User: How can a small helical binder grip a loop-rich surface where prolines and valines lie among charged and polar side chains? The target is a general secretion pathway GspH domain-containing protein from an unclassified Vulcanococcus.

Target sequence: MTVAILGILSGISFVTFTRNWRDERVKAASRETAAWLDEARRIAIQKATPCRIRVDRELRQLSLDPNPNNPSEFCATTLYAPLDLQTRVQNSSELILCSTALVANEDPAITSLSCTTAQDGSSSVVFTPRGTAPTGLLLKFHMPQAGADRCVAVLAPLGQVRSGKATSTGCDFTTAF

Starting minibinder: GLSEEELELIKKLADRVIEKERKLLGKRAEKSEDYLNNAPAEQVGMYILAYAEYEPIDEDIKKFKEFFYKYLKQ

The predicted pose of the binder on its target:
Amino acid sequence: MTVAILGILSGISFVTFTRNWRDERVKAASRETAAWLDEARRIAIQKATPCRIRVDRELRQLSLDPNPNNPSEFCATTLYAPLDLQTRVQNSSELILCSTALVANEDPAITSLSCTTAQDGSSSVVFTPRGTAPTGLLLKFHMPQAGADRCVAVLAPLGQVRSGKATSTGCDFTTAF
Amino acid sequence: GLSEEELELIKKLADRVIEKERKLLGKRAEKSEDYLNNAPAEQVGMYILAYAEYEPIDEDIKKFKEFFYKYLKQ
């Protein structure tokens, strides 16, 4: 009886610990991504040039794209390192990054984005010299056996960067923790 | 501000952006189209600039970039 009760309690604690640990990694990934995007937005304003961000969903990496028409005035890619979530989040092989575009004034609270399996390829968003984003981006961060997925949005057209939690219909940015 | 000729070019390029977004996003592009048809010219110009810097240059894009960057520096 006593050994069986201790075994059950130890098993429950282990499951809770791993869930909390995974949830914290998902939160960290989303917070780092929001901060990275917000800094990229500030760089576009400071340099007075559009900055396109490439989101590589497979590599879980964000980077500034070179401007093919004006590389000397591009957002200082050599001074603003890519965000590589594989190296920033331990055990990042289980982190799934998903994205969908947000058109002008689209509401991410009701924008559906499934994030239970890895997506291939890449997506992009551009910040203008005034920090606006003509087409935005909704990102989701998922890890199996973690808590709720986390969200980061670049809202269109004003370019605000928001962090939030996934819900059944989209993402909630009003109580972002 | 922007001259009549410059505003006309902004309108022409906005129509090109609308068409491109319709092809990429289908019916979801309606909100972007509404924005581009109703926003102030500076905001429409910013929207166009995001596309213009990452696309091949033609004469209209070249003219737009020249005057719009000058406008933004004022």

Model: It has to cover nonpolar patches while giving buried polar groups a partner. All structures and binding outcomes here are computed, not measured. The starting design, our first reference, meets the target mostly through helix 3, with help from helices 1 and 2.

User: Does the Glu19→Lys/Met46→Asp mutant retain less affinity than the reference?

Model: Yes, it is predicted to retain far less, and no reliable complex emerges. Binder Met46 lies against target Thr128 and Arg130, while Glu19 in helix 1 has no lasting contact. Both replacements change charge, and their effects cannot be separated here.

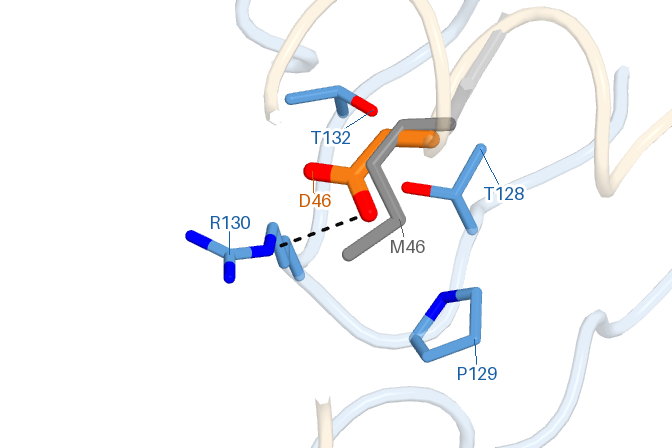
Met46→Asp beside target Thr128, Pro129, Arg130 and Thr132, with the old side chain gray, the new one orange and the target blue. In every panel, a dashed line is a polar contact in that particular model; the description keeps to bonds found in a majority of the models.

User: Is binding lost with Tyr54→Arg?

Model: Yes, predicted binding collapses, leaving no trustworthy placement. Binder Tyr54 in helix 3 rests against target Pro50, Arg52, Asn67 and Pro68 and hydrogen-bonds to the Arg52 backbone. Arginine probably cannot reproduce that ring's fit, and it brings positive charge near target Arg52.

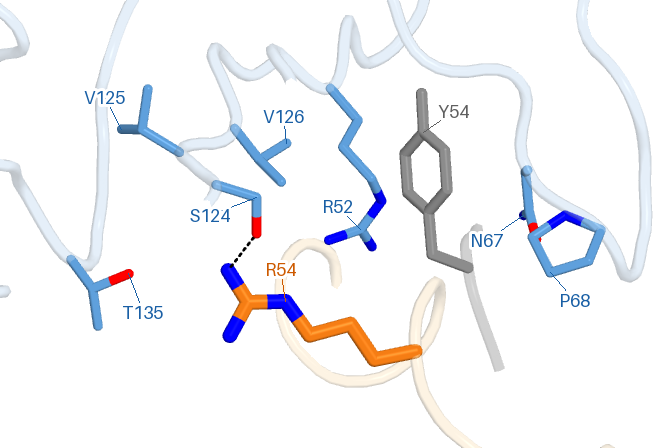
Tyr54→Arg with target Arg52, Asn67, Pro68 and Val126.

User: Is Leu25→Met/Tyr47→Leu/Tyr54→Phe/Tyr69→Leu bad news for binding?

Model: Yes, very bad news in the prediction, which finds no dependable arrangement. Binder Leu25 touches target Val103, and Tyr69 only grazes the target. Binder Tyr47 and Tyr54 hydrogen-bond to the backbones of target Pro134 and Arg52, respectively. Losing their hydroxyls may matter, though no replacement is isolated.

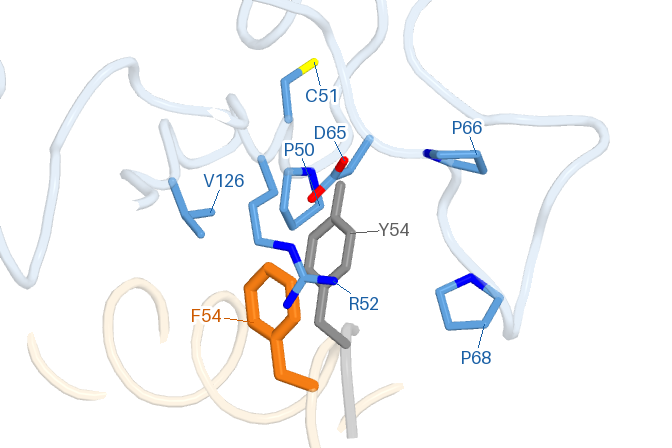
Tyr54→Phe, overlaid on the reference pose, with target Pro50, Arg52, Asp65 and Val126.

User: Up, down or flat: binding after Met46→Asn/Leu49→Arg?

Model: Sharply down, as modelled, with no credible docking. Binder Leu49 covers target Pro50 and Pro129, a nonpolar patch that plausibly suits arginine poorly. Asn46 may contribute too.

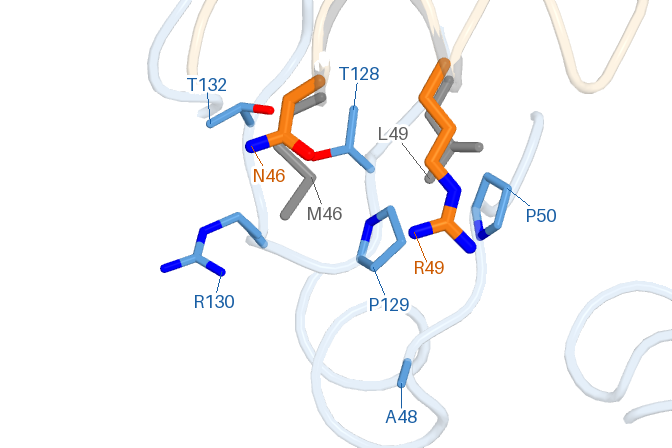
Met46→Asn/Leu49→Arg with target Pro50, Thr128, Pro129 and Arg130.

User: Does Leu25→Tyr/Gln43→Phe retain less affinity?

Model: No, it is predicted to hold more, and becomes the reference. In helix 1, Tyr25 keeps leucine's contact with target Val103 and adds Ala101. In helix 3, Phe43 settles against target Thr132, which glutamine only skimmed. The rings seem to cover more surface, outweighing a lost hydrogen bond from binder Glu21 to target Thr135, but neither earns the credit alone.

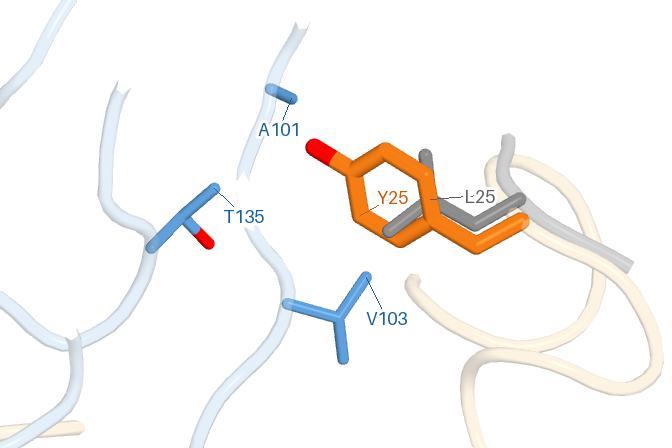
Leu25→Tyr with target Ala101, Val103 and Thr135.

User: Is binding lost with Ala29→Gly/Met46→Asp/Glu53→Asn/Glu55→Ser?

Model: No, the model shows a gain, and these replacements carry forward. Where methionine offered only packing, binder Asp46 forms a salt bridge with target Arg130 and a hydrogen bond to Thr132, while binder Glu42 gives up its own bridge to Arg130. Asn53 stays against target Pro50 and Asn67, Ser55 loses a backbone hydrogen bond to target Asn69, and Gly29 makes no lasting contact. Asp46 is an appealing explanation, though not isolated. Its earlier poor showing may reflect Lys19 or the different background.

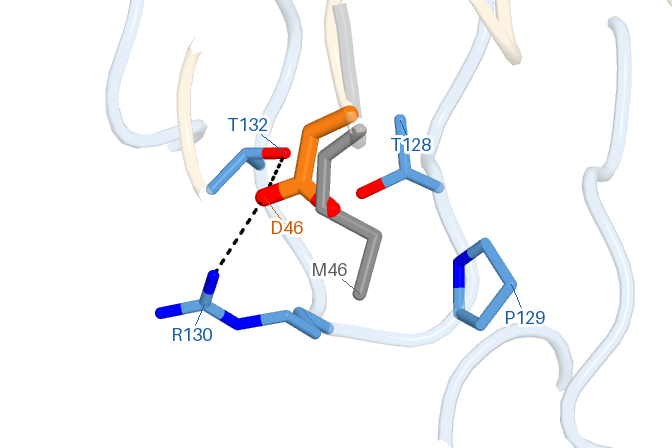
Met46→Asp with target Thr128, Pro129, Arg130 and Thr132.

User: Is Tyr35→Ser/Tyr47→Trp bad news?

Model: Yes, predicted binding falls steeply. Binder Tyr35 in helix 2 lies against target Ala104 and Pro157, whereas serine scarcely reaches the surface. Trp47 contacts target Pro134 and Pro157 but lacks tyrosine's hydrogen bond to the Pro134 backbone. Either loss could be responsible.

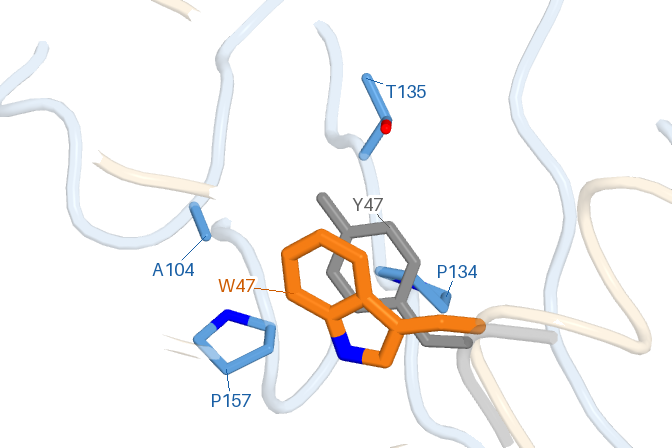
Tyr47→Trp with target Ala104, Pro134, Thr135 and Pro157.

User: Up, down or flat after Ala14→Gly?

Model: Up, by prediction, so this mutant is the new reference. Neither side of the replacement, in helix 1, makes steady contact with the target. Binder Tyr47 now also touches target Pro157, but the contacts do not really explain the gain.

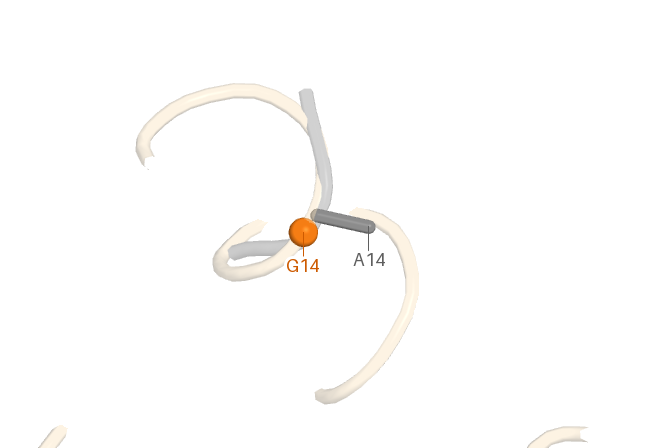
Ala14→Gly, with no target residue near enough to draw.

User: Does Ser32→Gln/Asp46→Ser retain less affinity?

Model: Yes, much less is expected. Gln32 in helix 2 reaches further than serine, resting on target Val103 and Ala104 and hydrogen-bonding to the Pro134 backbone. However, Ser46 loses the salt bridge to target Arg130 and the hydrogen bond to Thr132, and binder Glu21, Tyr25 and Tyr35 shed contacts. The new interactions apparently cannot compensate.

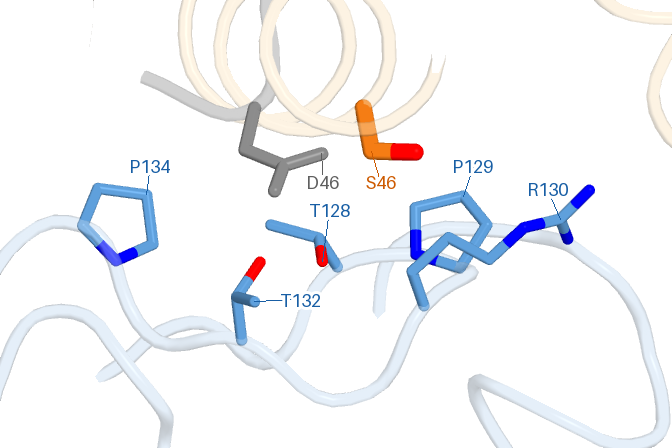
Asp46→Ser with target Thr128, Arg130 and Thr132.

User: Is binding lost with Glu42→Trp?

Model: Yes, computed binding declines heavily. Tryptophan still lies against target Arg130, but the backbone hydrogen bond seen with Glu42 disappears, and binder Phe43 and Asp46 lose contacts. A bulky neutral ring probably disturbs the fit around that arginine.

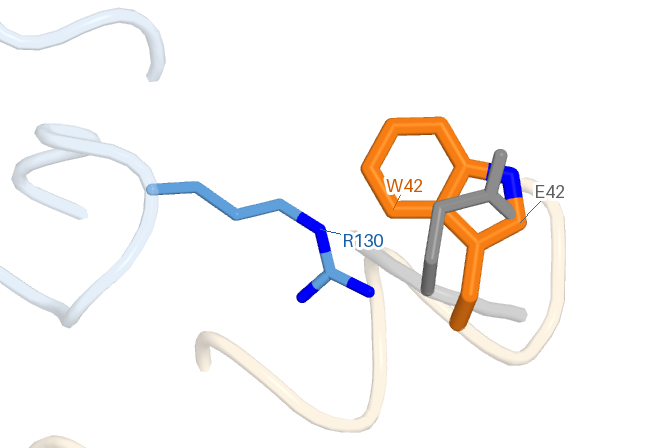
Glu42→Trp with target Arg130.

User: Is Glu30→Ala/Lys31→Met bad news?

Model: Yes, very bad news: the prediction yields no convincing complex. In helix 2, binder Lys31 lies against target Glu106, while Glu30 has no steady partner. Removing a positive charge beside that glutamate may hurt, but these sparse contacts hardly explain so large a drop.

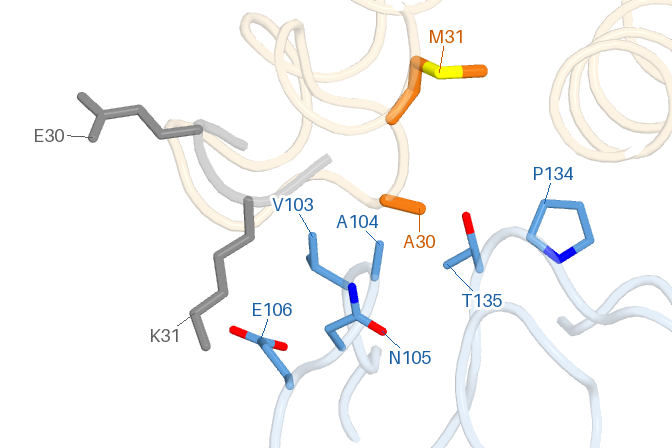
Glu30→Ala/Lys31→Met, overlaid on the reference pose, with target Val103, Ala104 and Glu106.

User: Up, down or flat after Asp46→Met?

Model: Down, in the model. Methionine keeps contact with target Thr128 and Arg130 but forms neither the salt bridge nor the hydrogen bond to Thr132, and a restored bridge from binder Glu42 does not make up the difference. This lone reversal shows that aspartate is favored in this background, probably for those polar bonds.

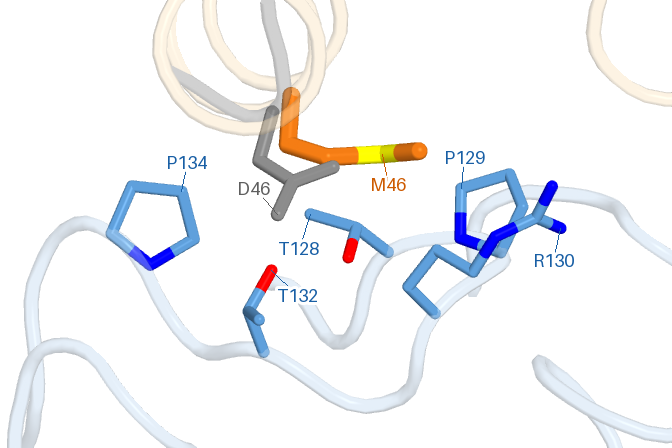
Asp46→Met with target Thr128, Arg130 and Thr132.

User: Does Tyr54→Gln/Ile57→Ser retain less affinity?

Model: Yes, far less by prediction, and its placement is unreliable. Binder Ile57, in a loop, only brushes target Asn69, so suspicion falls on Tyr54. Glutamine can hydrogen-bond but offers no ring to lay against target Arg52 and Asn67.

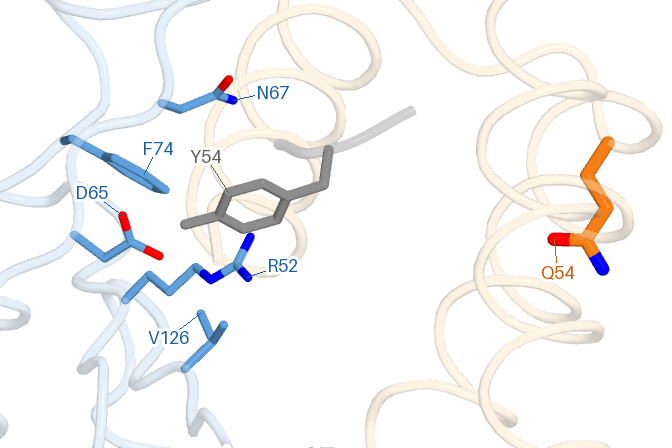
Tyr54→Gln, overlaid on the reference pose, with target Arg52, Asp65 and Asn67.

User: Is binding lost with Ala50→Ser/Asn53→Met/Tyr54→Leu/Tyr69→Trp?

Model: Yes, modelled binding drops severely. Met53 and Leu54 both leave the target, giving up contacts with its Pro50, Arg52, Asn67 and Phe74. Binder Ser50 keeps target Val126 but loses Pro134, while Trp69 in helix 4 gains firmer contact with target Pro50. The end of helix 3 appears to come loose, with no single cause established.

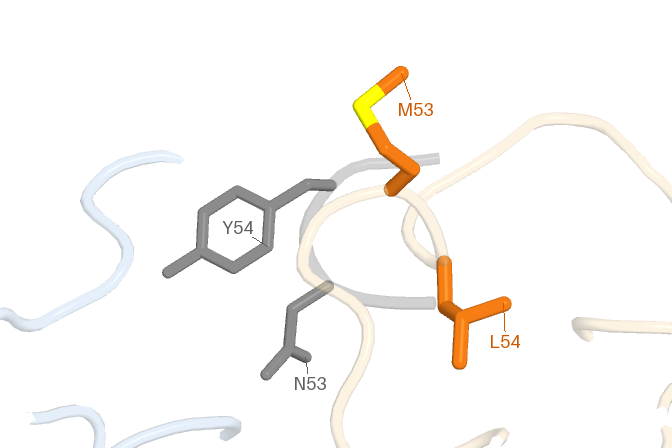
Asn53→Met/Tyr54→Leu, with the old binder overlaid on the new pose and no target residue near enough to draw.

User: Is Tyr54→Gly bad news?

Model: Yes, the predicted loss is large. Glycine keeps none of tyrosine's contacts with target Arg52 and Asn67, the binder shifts, and its distant Phe43 and Leu72 lose contacts too. This suggests that Tyr54 anchors the whole arrangement.

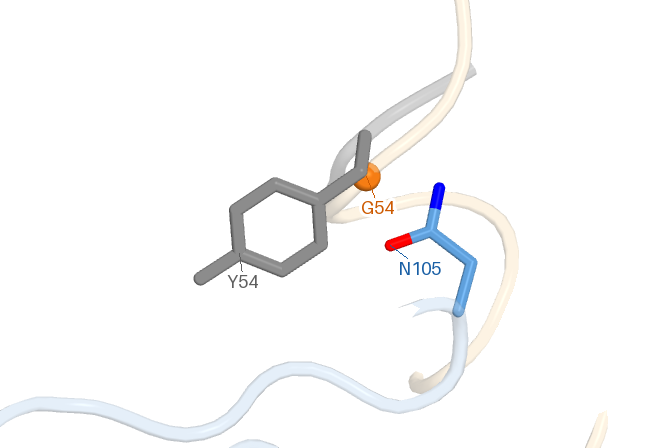
Tyr54→Gly, with the old binder overlaid on the new pose, beside target Asn105.

User: Up, down or flat after Ala52→Lys?

Model: Far down, as computed, with no reliable complex. Binder Ala52 has no steady target contact, so contacts do not explain this. A long, charged side chain might disturb helix 3 or crowd its neighbors.

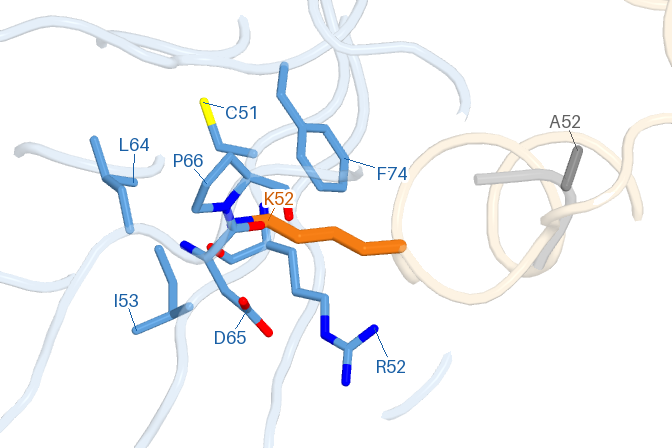
Ala52→Lys, overlaid on the reference pose, with target Arg52, Asp65 and Phe74.

User: Which design is best overall?

Model: The reference carrying Ala14→Gly/Leu25→Tyr/Ala29→Gly/Gln43→Phe/Met46→Asp/Glu53→Asn/Glu55→Ser. It is predicted to bind far better than the start, with a confidently modelled interface.

Its sequence: GLSEEELELIKKLGDRVIEKERKLYGKRGEKSEDYLNNAPAEFVGDYILAYANYSPIDEDIKKFKEFFYKYLKQ

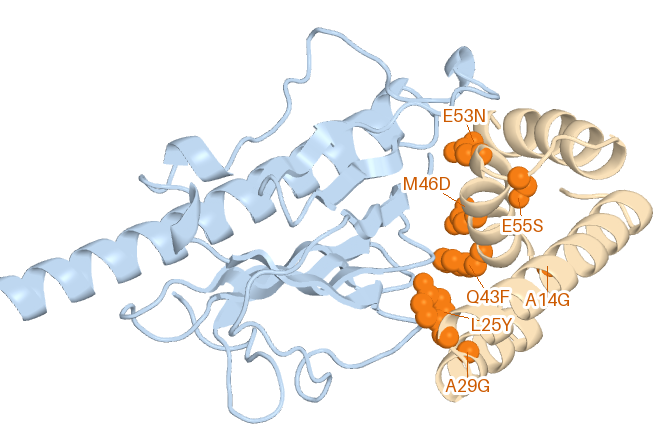
The final complex, target pale blue and binder pale orange, with side chains that differ from the start as orange spheres.

User: What does this target want from a binder?

Model: The predictions favor a helix 3 anchored by Tyr54 against target Arg52 and Asn67, with acidic Glu42 and Asp46 around target Arg130. Evidence from combined replacements also favors nonpolar Leu49 and small Ala50 over the target's prolines and Val126, Tyr47 bonded to target Pro134, and Asn53 beside target Asn67. It likewise supports rings at binder positions 25, 35 and 43, and Lys31 near target Glu106.

The predictions disfavor every tested substitute for binder Tyr54, tryptophan at 42, methionine in place of Asp46, and lysine at 52. Even positions without target contacts need care, since Gly14 and Lys52 move predicted binding in opposite directions.